# Tuning a nanobody against a GntR-family regulator

An arginine sits just past the end of a short helix in the target, a bacterial transcriptional regulator of the GntR family, possibly just one domain of it. That helix, the loop before it and the start of the chain formed the binding site. Nothing was tested at the bench: the structures and all effects on binding are model predictions.

Target sequence: MEIVISNSSGKPIYEQIADQLRAAVLAGDLCAGEQLPSIRSLATSLRISAITTKRAYAELEAQGILETVPGKGCFVAGVDPGLLREEQLRRVEAALAQAVTVARTAAIDSQQLHEMLDLILEEEH

Starting nanobody: QVQLQESGGGLVQAGESLRLSCAASGGTSSIALMGWFRQAPGKEREFVASIWVSIGVTYAMDFVKGRFTISRDNSKNTLYLQMNSLKPEDTAVYYCAATKSHDGDPSEDSWDYWGQGTQVTVSS

Co-folded model of the target and the binder:
């Protein structure tokens, strides 16, 4: 996975970081017990303040996504399988919503969208 | 032991592009950070760019920002450096490096594993 920060997104930077990490954990892209960079190391790499990074990690810890082990670092917590499935569904729904938005702008109707989806599904064989 | 093998170096003209690869093998599941360094003749080895393995966050020095892109293939433990708009001052031996440390400055010279290097020569 790859964290992307946008100054034009309208969301606070800490929320952008937290949302992306949470999505990756719930999608199974980051596994339980996996160690993350320290707050300082990540802040250096992202060229942002340590305070911003600490806030993102603190929110994820409060949500049960990350665990801090004093003296050892920050780790991905064990996550309920039902939450993983819910995030996978959310990813699919987000992609579909984006496709619908583009289609409406292009005056592509529901029947055309269904035909396009059917063709895409057949090509995945 | 982690082993790193670079490839993709060569001779190119200024303005051209080149892509370096670094294949990692051995106990690679514990690698936290991978990166590229370079050493021009008569100069000290210098940090170029790095990527955090788990989360894909990258960092590159200002002298290559916008021209070089570091990336990694998650499934093959292969690190890449895409070098665009190459200049004669980019001529150097390029080294792949890795560390197991999750705490540290990516630009510091404390990395656990090193490749043998691949030569990049940019002619005017």
């Amino acid at each position: 996975m790859e964290i992307v920060i946008s100054n034009s997104s309208g969301k606070p930077i800490y929320e952008q970081i937290a949302d992306q990490l949470r999505a990756a954990v719930l999608a199974g892209d980051l596994c339980a017990g996996e160690q993350l960079p320290s707050i300082r190391s990540l802040a250096t790499s992202l060229r942002i303040s340590a305070i911003t990074t600490k806030r993102a990690y603190a929110e994820l810890e409060a949500q049960g996504i990350l665990e801090t082990v004093p003296g050892k670092g920050c780790f991905v917590a064990g996550v309920d399988p039902g939450l993983l499935r819910e995030e996978q569904l959310r990813r699919v729904e987000a992609a579909l919503a984006q496709a619908v938005t583009v289609a409406r702008t292009a005056a592509i109707d529901s029947q055309q969208l269904h035909e396009m989806l059917d063709l895409i599904l057949e090509e995945e064989h | 032991q982690v082993q790193l093998q670079e490839s993709g170096g060569g001779l190119v003209q200024a303005g051209e592009s080149l892509r370096l690869s670094c294949a990692a093998s051995g106990g690679t599941s514990s690698i936290a950070l991978m990166g590229w360094f370079r050493q021009a003749p008569g100069k000290e080895r210098e940090f170029v760019a790095s990527i955090w393995v788990s989360i894909g966050v990258t960092y590159a020095m200002d002298f290559v920002k916008g021209r070089f892109t570091i990336s990694r293939d998650n499934s093959k433990n292969t690190l890449y450096l895409q070098m665009n708009s190459l200049k004669p001052e980019d001529t150097a031996v390029y080294y792949c490096a890795a560390t197991k440390s999750h705490d540290g400055d990516p630009s510091e010279d404390s990395w656990d594993y090193w490749g043998q290097g691949t030569q990049v020569t940019v002619s005017s």

Numbering runs sequentially along each chain, without an antibody scheme. The nanobody began with CDR2 against a largely hydrophobic patch, CDR3 near target Ser38 and Ser41, and framework Asp62 forming a salt bridge with that arginine, Arg47. Each round mutated the nanobody and was compared with the working design, the best up to that point.

## Round 1: Gly56 to Asp, Thr58 to Phe

In CDR2, Gly56 grazed target Met1 and Glu2, while Thr58 brushed target Ser45. The pair of mutations ranked lower and was dropped. The variant had no reliable pose. An aspartate near Glu2 could have been repelled, but either change may have been responsible.

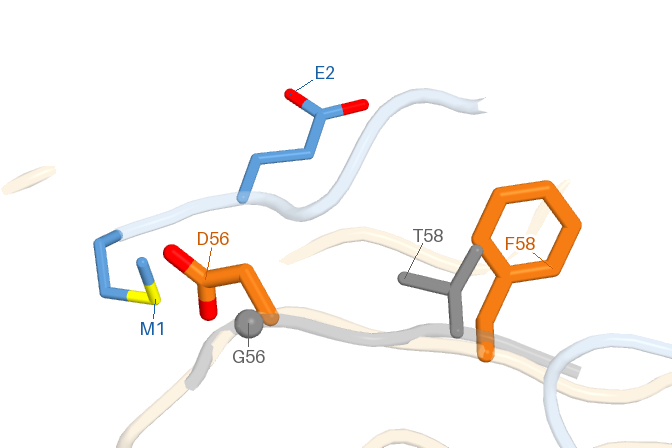
Gly56 to Asp and Thr58 to Phe near target Met1 and Glu2, with old side chains gray, new ones orange and target residues blue. Dashes in these pictures mark polar contacts in a single prediction; a bond that most other predictions lack is treated as absent in the text.

## Round 2: Trp52 to Leu, His102 to Thr

Trp52 in CDR2 packed against target Pro37 and Ser41 and hydrogen-bonded to Ser45. His102 in CDR3 rested on target Gln35 and shared a backbone hydrogen bond with Ser38.

Replacing both was predicted to be harmful, so both stayed. The complex could not be modelled with confidence. Leucine lacks tryptophan's broad ring and hydrogen-bond donor, and threonine is shorter than histidine, so either could have loosened the fit.

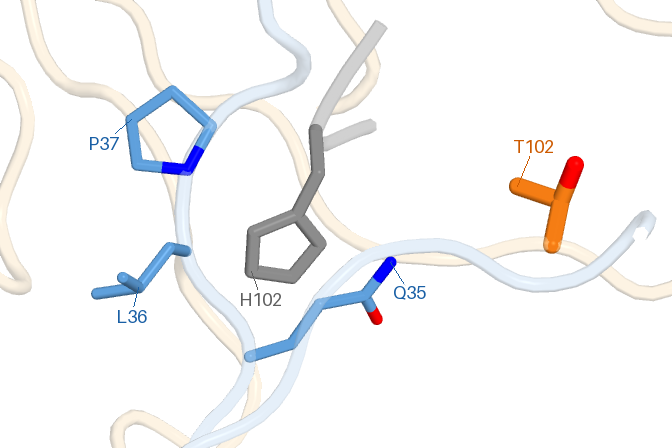
His102 to Thr beside target Gln35, Leu36 and Pro37, with the variant overlaid on the earlier design's pose.

## Round 3: Val57 to Met, Tyr59 to Trp

Val57 in CDR2 nestled among target Ile3, Leu42, Ser45 and Leu46, and Tyr59 lay against target Ser45 and Arg47. These mutations were predicted to diminish binding, leaving the starting design in place. No convincing pose emerged. Both replacements are larger, so crowding is a plausible cause.

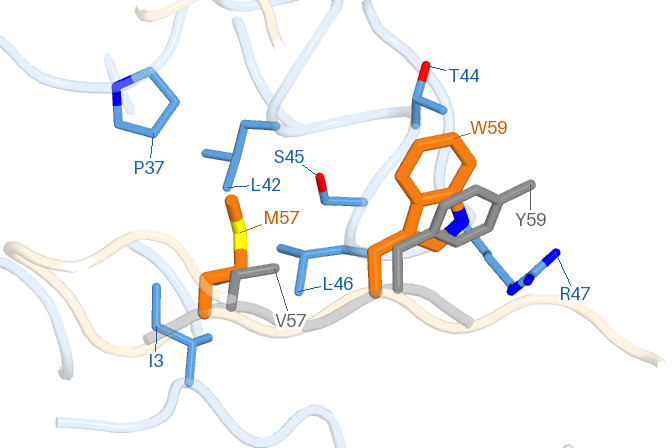
Val57 to Met and Tyr59 to Trp, with target Ile3, Pro37, Leu42, Thr44, Ser45, Leu46 and Arg47.

## Round 4: Asp105 to Leu

Asp105 in CDR3 made only glancing contact with target Thr44. With leucine there, the nanobody ranked higher and became the working design.

Leu105 packed against target Ser41 and Thr44, and His102 gained contact with target Leu36. Even a polar helix face offers carbon atoms, such as threonine's methyl group, and leucine probably covered them better than a carboxylate could.

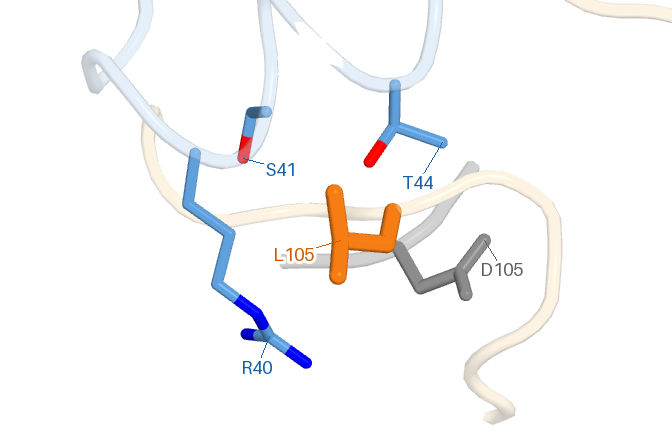
Asp105 to Leu beside target Arg40, Ser41 and Thr44.

## Round 5: Asp103 to Lys, Gly104 to His

The side chain of Asp103 hydrogen-bonded to target Ser38, and the backbone of Gly104 to target Ser41. This variant ranked far lower and was discarded.

Its placement on the target was uncertain. Lysine cannot accept a hydrogen bond as aspartate does, and it would bring positive charge toward target Arg40. Histidine may also have been too bulky so close to the helix.

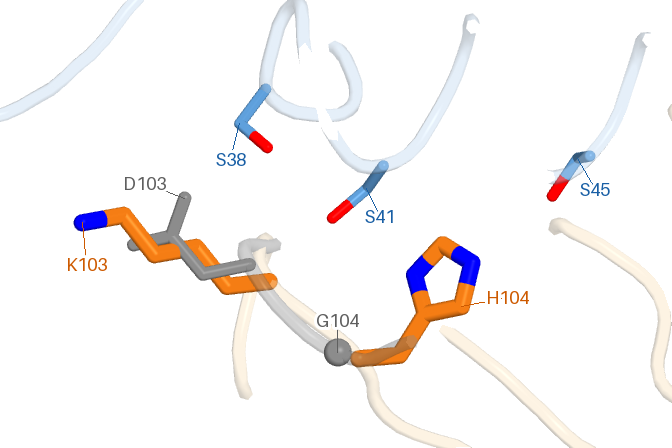
Asp103 to Lys and Gly104 to His near target Ser38, Ser41 and Ser45, superimposed on the earlier design's pose.

## Round 6: Ser54 to Arg

Ser54 in CDR2 only skimmed target Met1, Leu30, Glu34 and Gln35. Arginine was predicted to boost binding and was carried forward.

Arg54 formed a salt bridge with target Glu34, hydrogen-bonded to the backbone of Asp29 and packed on Leu30. Neighboring Ile55 gained packing and a backbone hydrogen bond with target Ile3. Arginine's long stem and charged tip seem well matched to a loop that mixes hydrophobic and acidic residues.

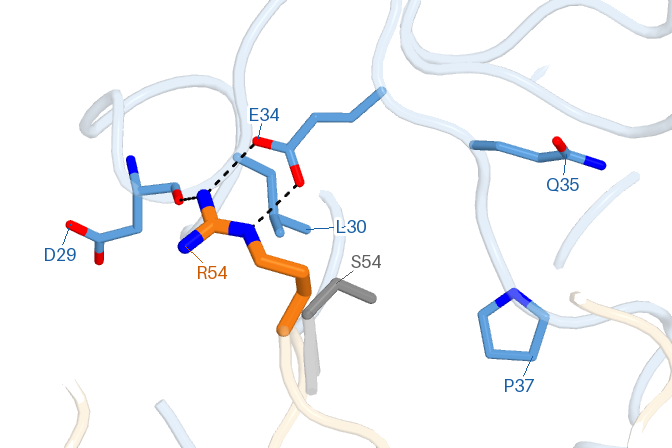
Ser54 to Arg, with target Asp29, Leu30, Glu34, Gln35 and Pro37.

## Round 7: Ile55 to Phe

Besides its backbone bond, Ile55 packed against target Ile3, Leu30 and Pro37. Phenylalanine was predicted to be very harmful, and isoleucine stayed. The mutant lacked a trustworthy pose. Since both residues are hydrophobic, shape was the likely problem: a rigid ring may not fit where a branched chain did.

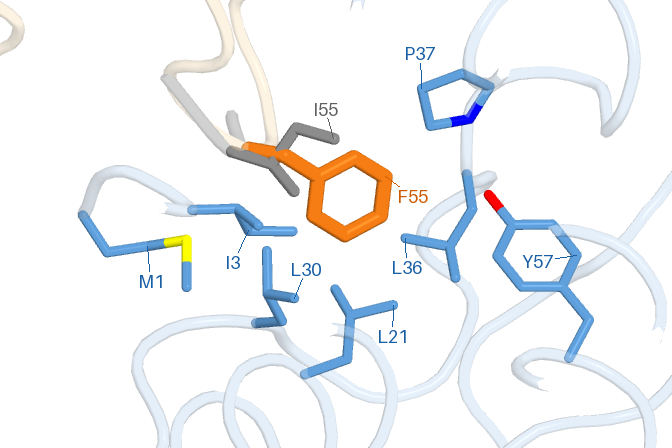
Ile55 to Phe, overlaid on the earlier design's pose, with target Met1, Ile3, Leu21, Leu30, Leu36, Pro37 and Tyr57.

## Round 8: Tyr59 to Lys

Tyr59 still lay against target Ser45 and Arg47. The lysine mutant ranked much lower and was not kept. No dependable pose was found, but a positive charge beside Arg47 would plausibly be repelled, particularly with framework Lys65 already close by.

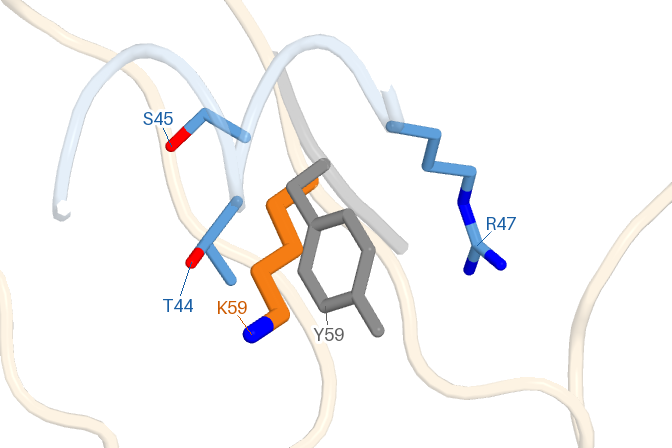
Tyr59 to Lys near target Thr44, Ser45 and Arg47.

## Round 9: Gly56 to Tyr, Leu105 to Lys

Gly56 had little contact with target Met1 and Glu2, whereas Leu105 now packed on target Arg40 and Thr44. Together, the mutations were predicted to diminish binding, and neither was retained.

Tyr56 packed on target Glu2 and made a backbone hydrogen bond with Met1. Lys105, however, gave up leucine's packing and sat near the like charge of target Arg40, while Arg54 lost its packing on target Leu30. Repulsion is a reasonable suspect, though the tyrosine may have contributed.

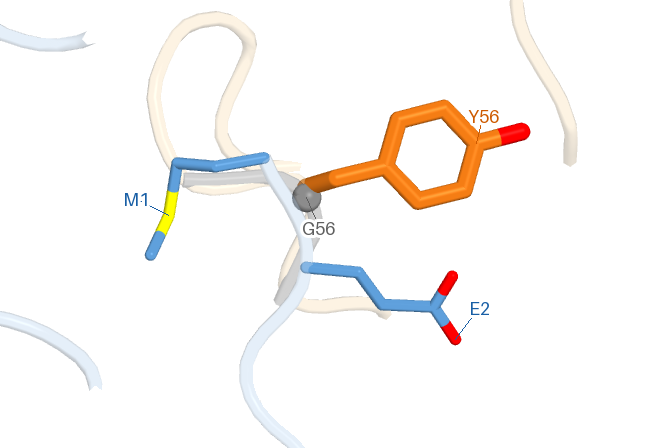
Gly56 to Tyr beside target Met1 and Glu2.

## Round 10: Gly56 to Tyr, Tyr59 to Trp

This round combined changes at Gly56, which grazed target Met1 and Glu2, and Tyr59, which rested on target Ser45 and Arg47. The result ranked lower, so the working design stood.

Tyr56 packed on target Glu2, and Trp59 added target Thr44 to tyrosine's partners, so the contacts do not explain the decline. Every variant replacing Gly56 had lost ground, hinting that the loop needs glycine's flexibility, but each carried a second mutation.

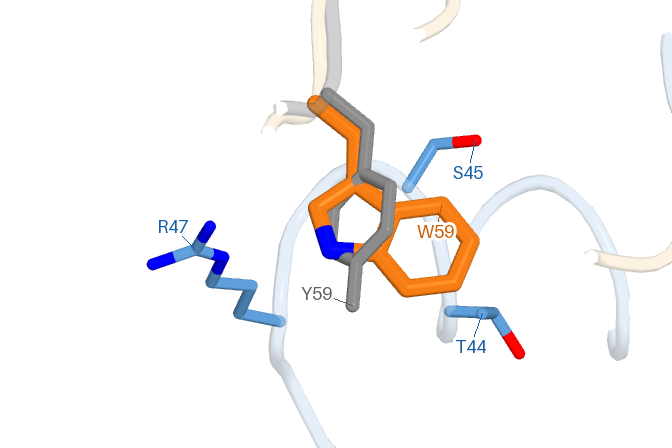
Tyr59 to Trp against target Thr44, Ser45 and Arg47.

## Round 11: Gly104 to Ala, Ser110 to Asp

In CDR3, Gly104 bonded through its backbone to target Ser41, and Ser110 had no persistent target contact. The combination was predicted to be helpful and joined the working design.

Ala104 kept the backbone bond, and Asp110 remained out of steady contact. Alanine might have stiffened the loop without crowding it, but neither mutation was tested alone.

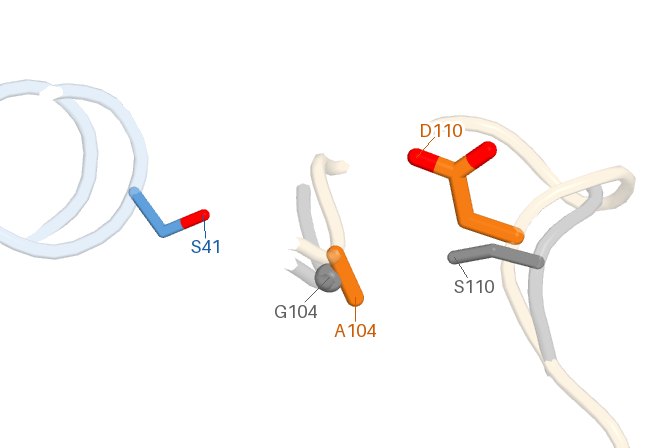
Gly104 to Ala and Ser110 to Asp, with target Ser41.

## Round 12: Asp109 to Glu

Asp109 in CDR3 made no lasting contact with the target. Glutamate was predicted to be harmless but offered no gain, and was not adopted in this round. It made no stable contact either, so little change was unsurprising for a swap that preserved charge.

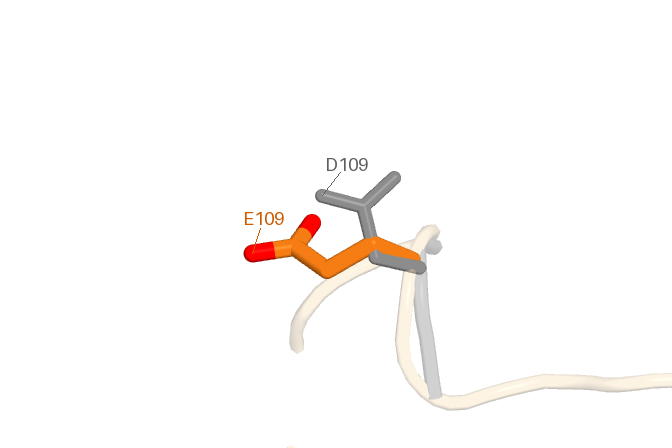
Asp109 to Glu, with no target residue near enough to draw.

## Round 13: His102 to Gln, Asp103 to Lys

By now His102 packed on target Gln35, Leu36 and Pro37 and hydrogen-bonded to Gln35 and Ser38. Asp103 hydrogen-bonded to target Ser38 and Ser41, packed on Ser38 and Arg40, and formed a salt bridge with Arg40. The double mutant ranked far lower and was set aside.

Gln102 preserved most of histidine's contacts, but Lys103 kept only a backbone bond to target Ser41. Together with round 5, this points toward the charge reversal, although it was never isolated.

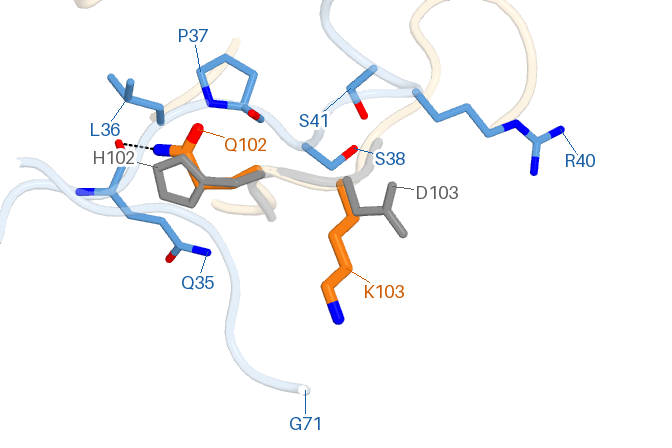
His102 to Gln and Asp103 to Lys, with target Gln35, Leu36, Pro37, Ser38, Arg40, Ser41 and Gly71.

## Round 14: Thr58 to Val, Tyr59 to Leu

Thr58 lightly touched target Ser45, and Tyr59 packed on target Ser45 and Arg47. This variant ranked about level with the working design, which was retained.

Both new residues kept their predecessors' contacts. Position 59 apparently did not require an aromatic ring, at least alongside Val58, which suggests that charge was the trouble in round 8.

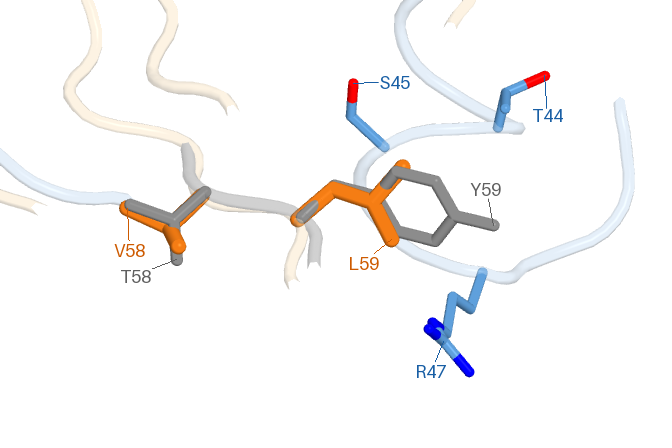
Thr58 to Val and Tyr59 to Leu near target Thr44, Ser45 and Arg47.

## Round 15: Asp109 to Glu, Trp111 to Phe

Neither Asp109 nor Trp111 in CDR3 touched the target consistently. The pair was predicted to boost binding, and both mutations were kept.

The new residues also lacked steady target contacts, leaving the gain unexplained. Because Glu109 alone had been neutral, Phe111 probably mattered, by itself or with Glu109, perhaps by influencing the loop's shape.

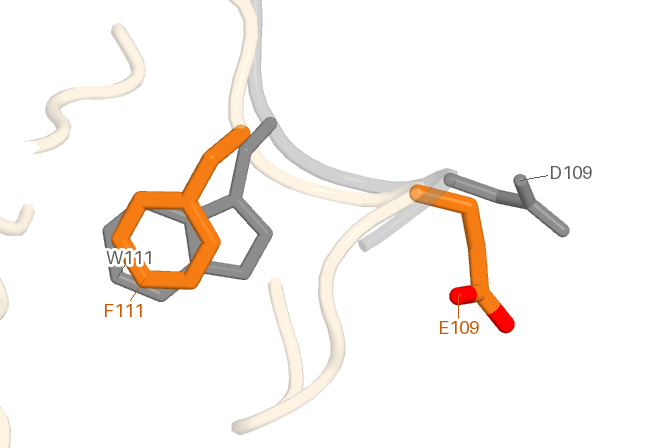
Asp109 to Glu and Trp111 to Phe, with no target residue close enough to show.

## The final design and what the target wants

The round 15 design was the best overall, ranking far higher than the start, with a confidently predicted interface. It carried Ser54 to Arg, Gly104 to Ala, Asp105 to Leu, Asp109 to Glu, Ser110 to Asp and Trp111 to Phe.

Final nanobody: QVQLQESGGGLVQAGESLRLSCAASGGTSSIALMGWFRQAPGKEREFVASIWVRIGVTYAMDFVKGRFTISRDNSKNTLYLQMNSLKPEDTAVYYCAATKSHDALPSEEDFDYWGQGTQVTVSS

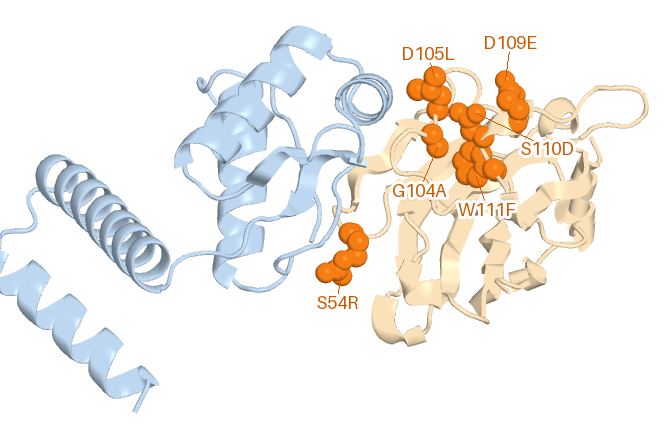
The final complex, with the target pale blue, the nanobody pale orange and side chains that differ from the start as orange spheres.

In CDR2, the predictions favor compact, branched side chains at 55 and 57 against the target patch of Ile3, Leu30, Pro37, Leu42 and Leu46. They favor arginine at 54 for target Glu34 and an uncharged packing residue, tyrosine or leucine, at 59. Trp52 and Gly56 look safest left alone, though they were only changed in pairs. Framework Ala60 and Asp62 held target Arg47 in both the starting and final models.

In CDR3, the favored arrangement is histidine at 102 along target Gln35 to Ser38, aspartate at 103 for target Ser38 and Arg40, a small residue at 104 by target Ser41, and leucine at 105 over target Arg40 and Thr44. Positions 109 to 111 may help indirectly.

The predictions argue against an aromatic ring at 55 and against positive charge near target Arg40 or Arg47: every variant with lysine at 59, 103 or 105 ranked lower.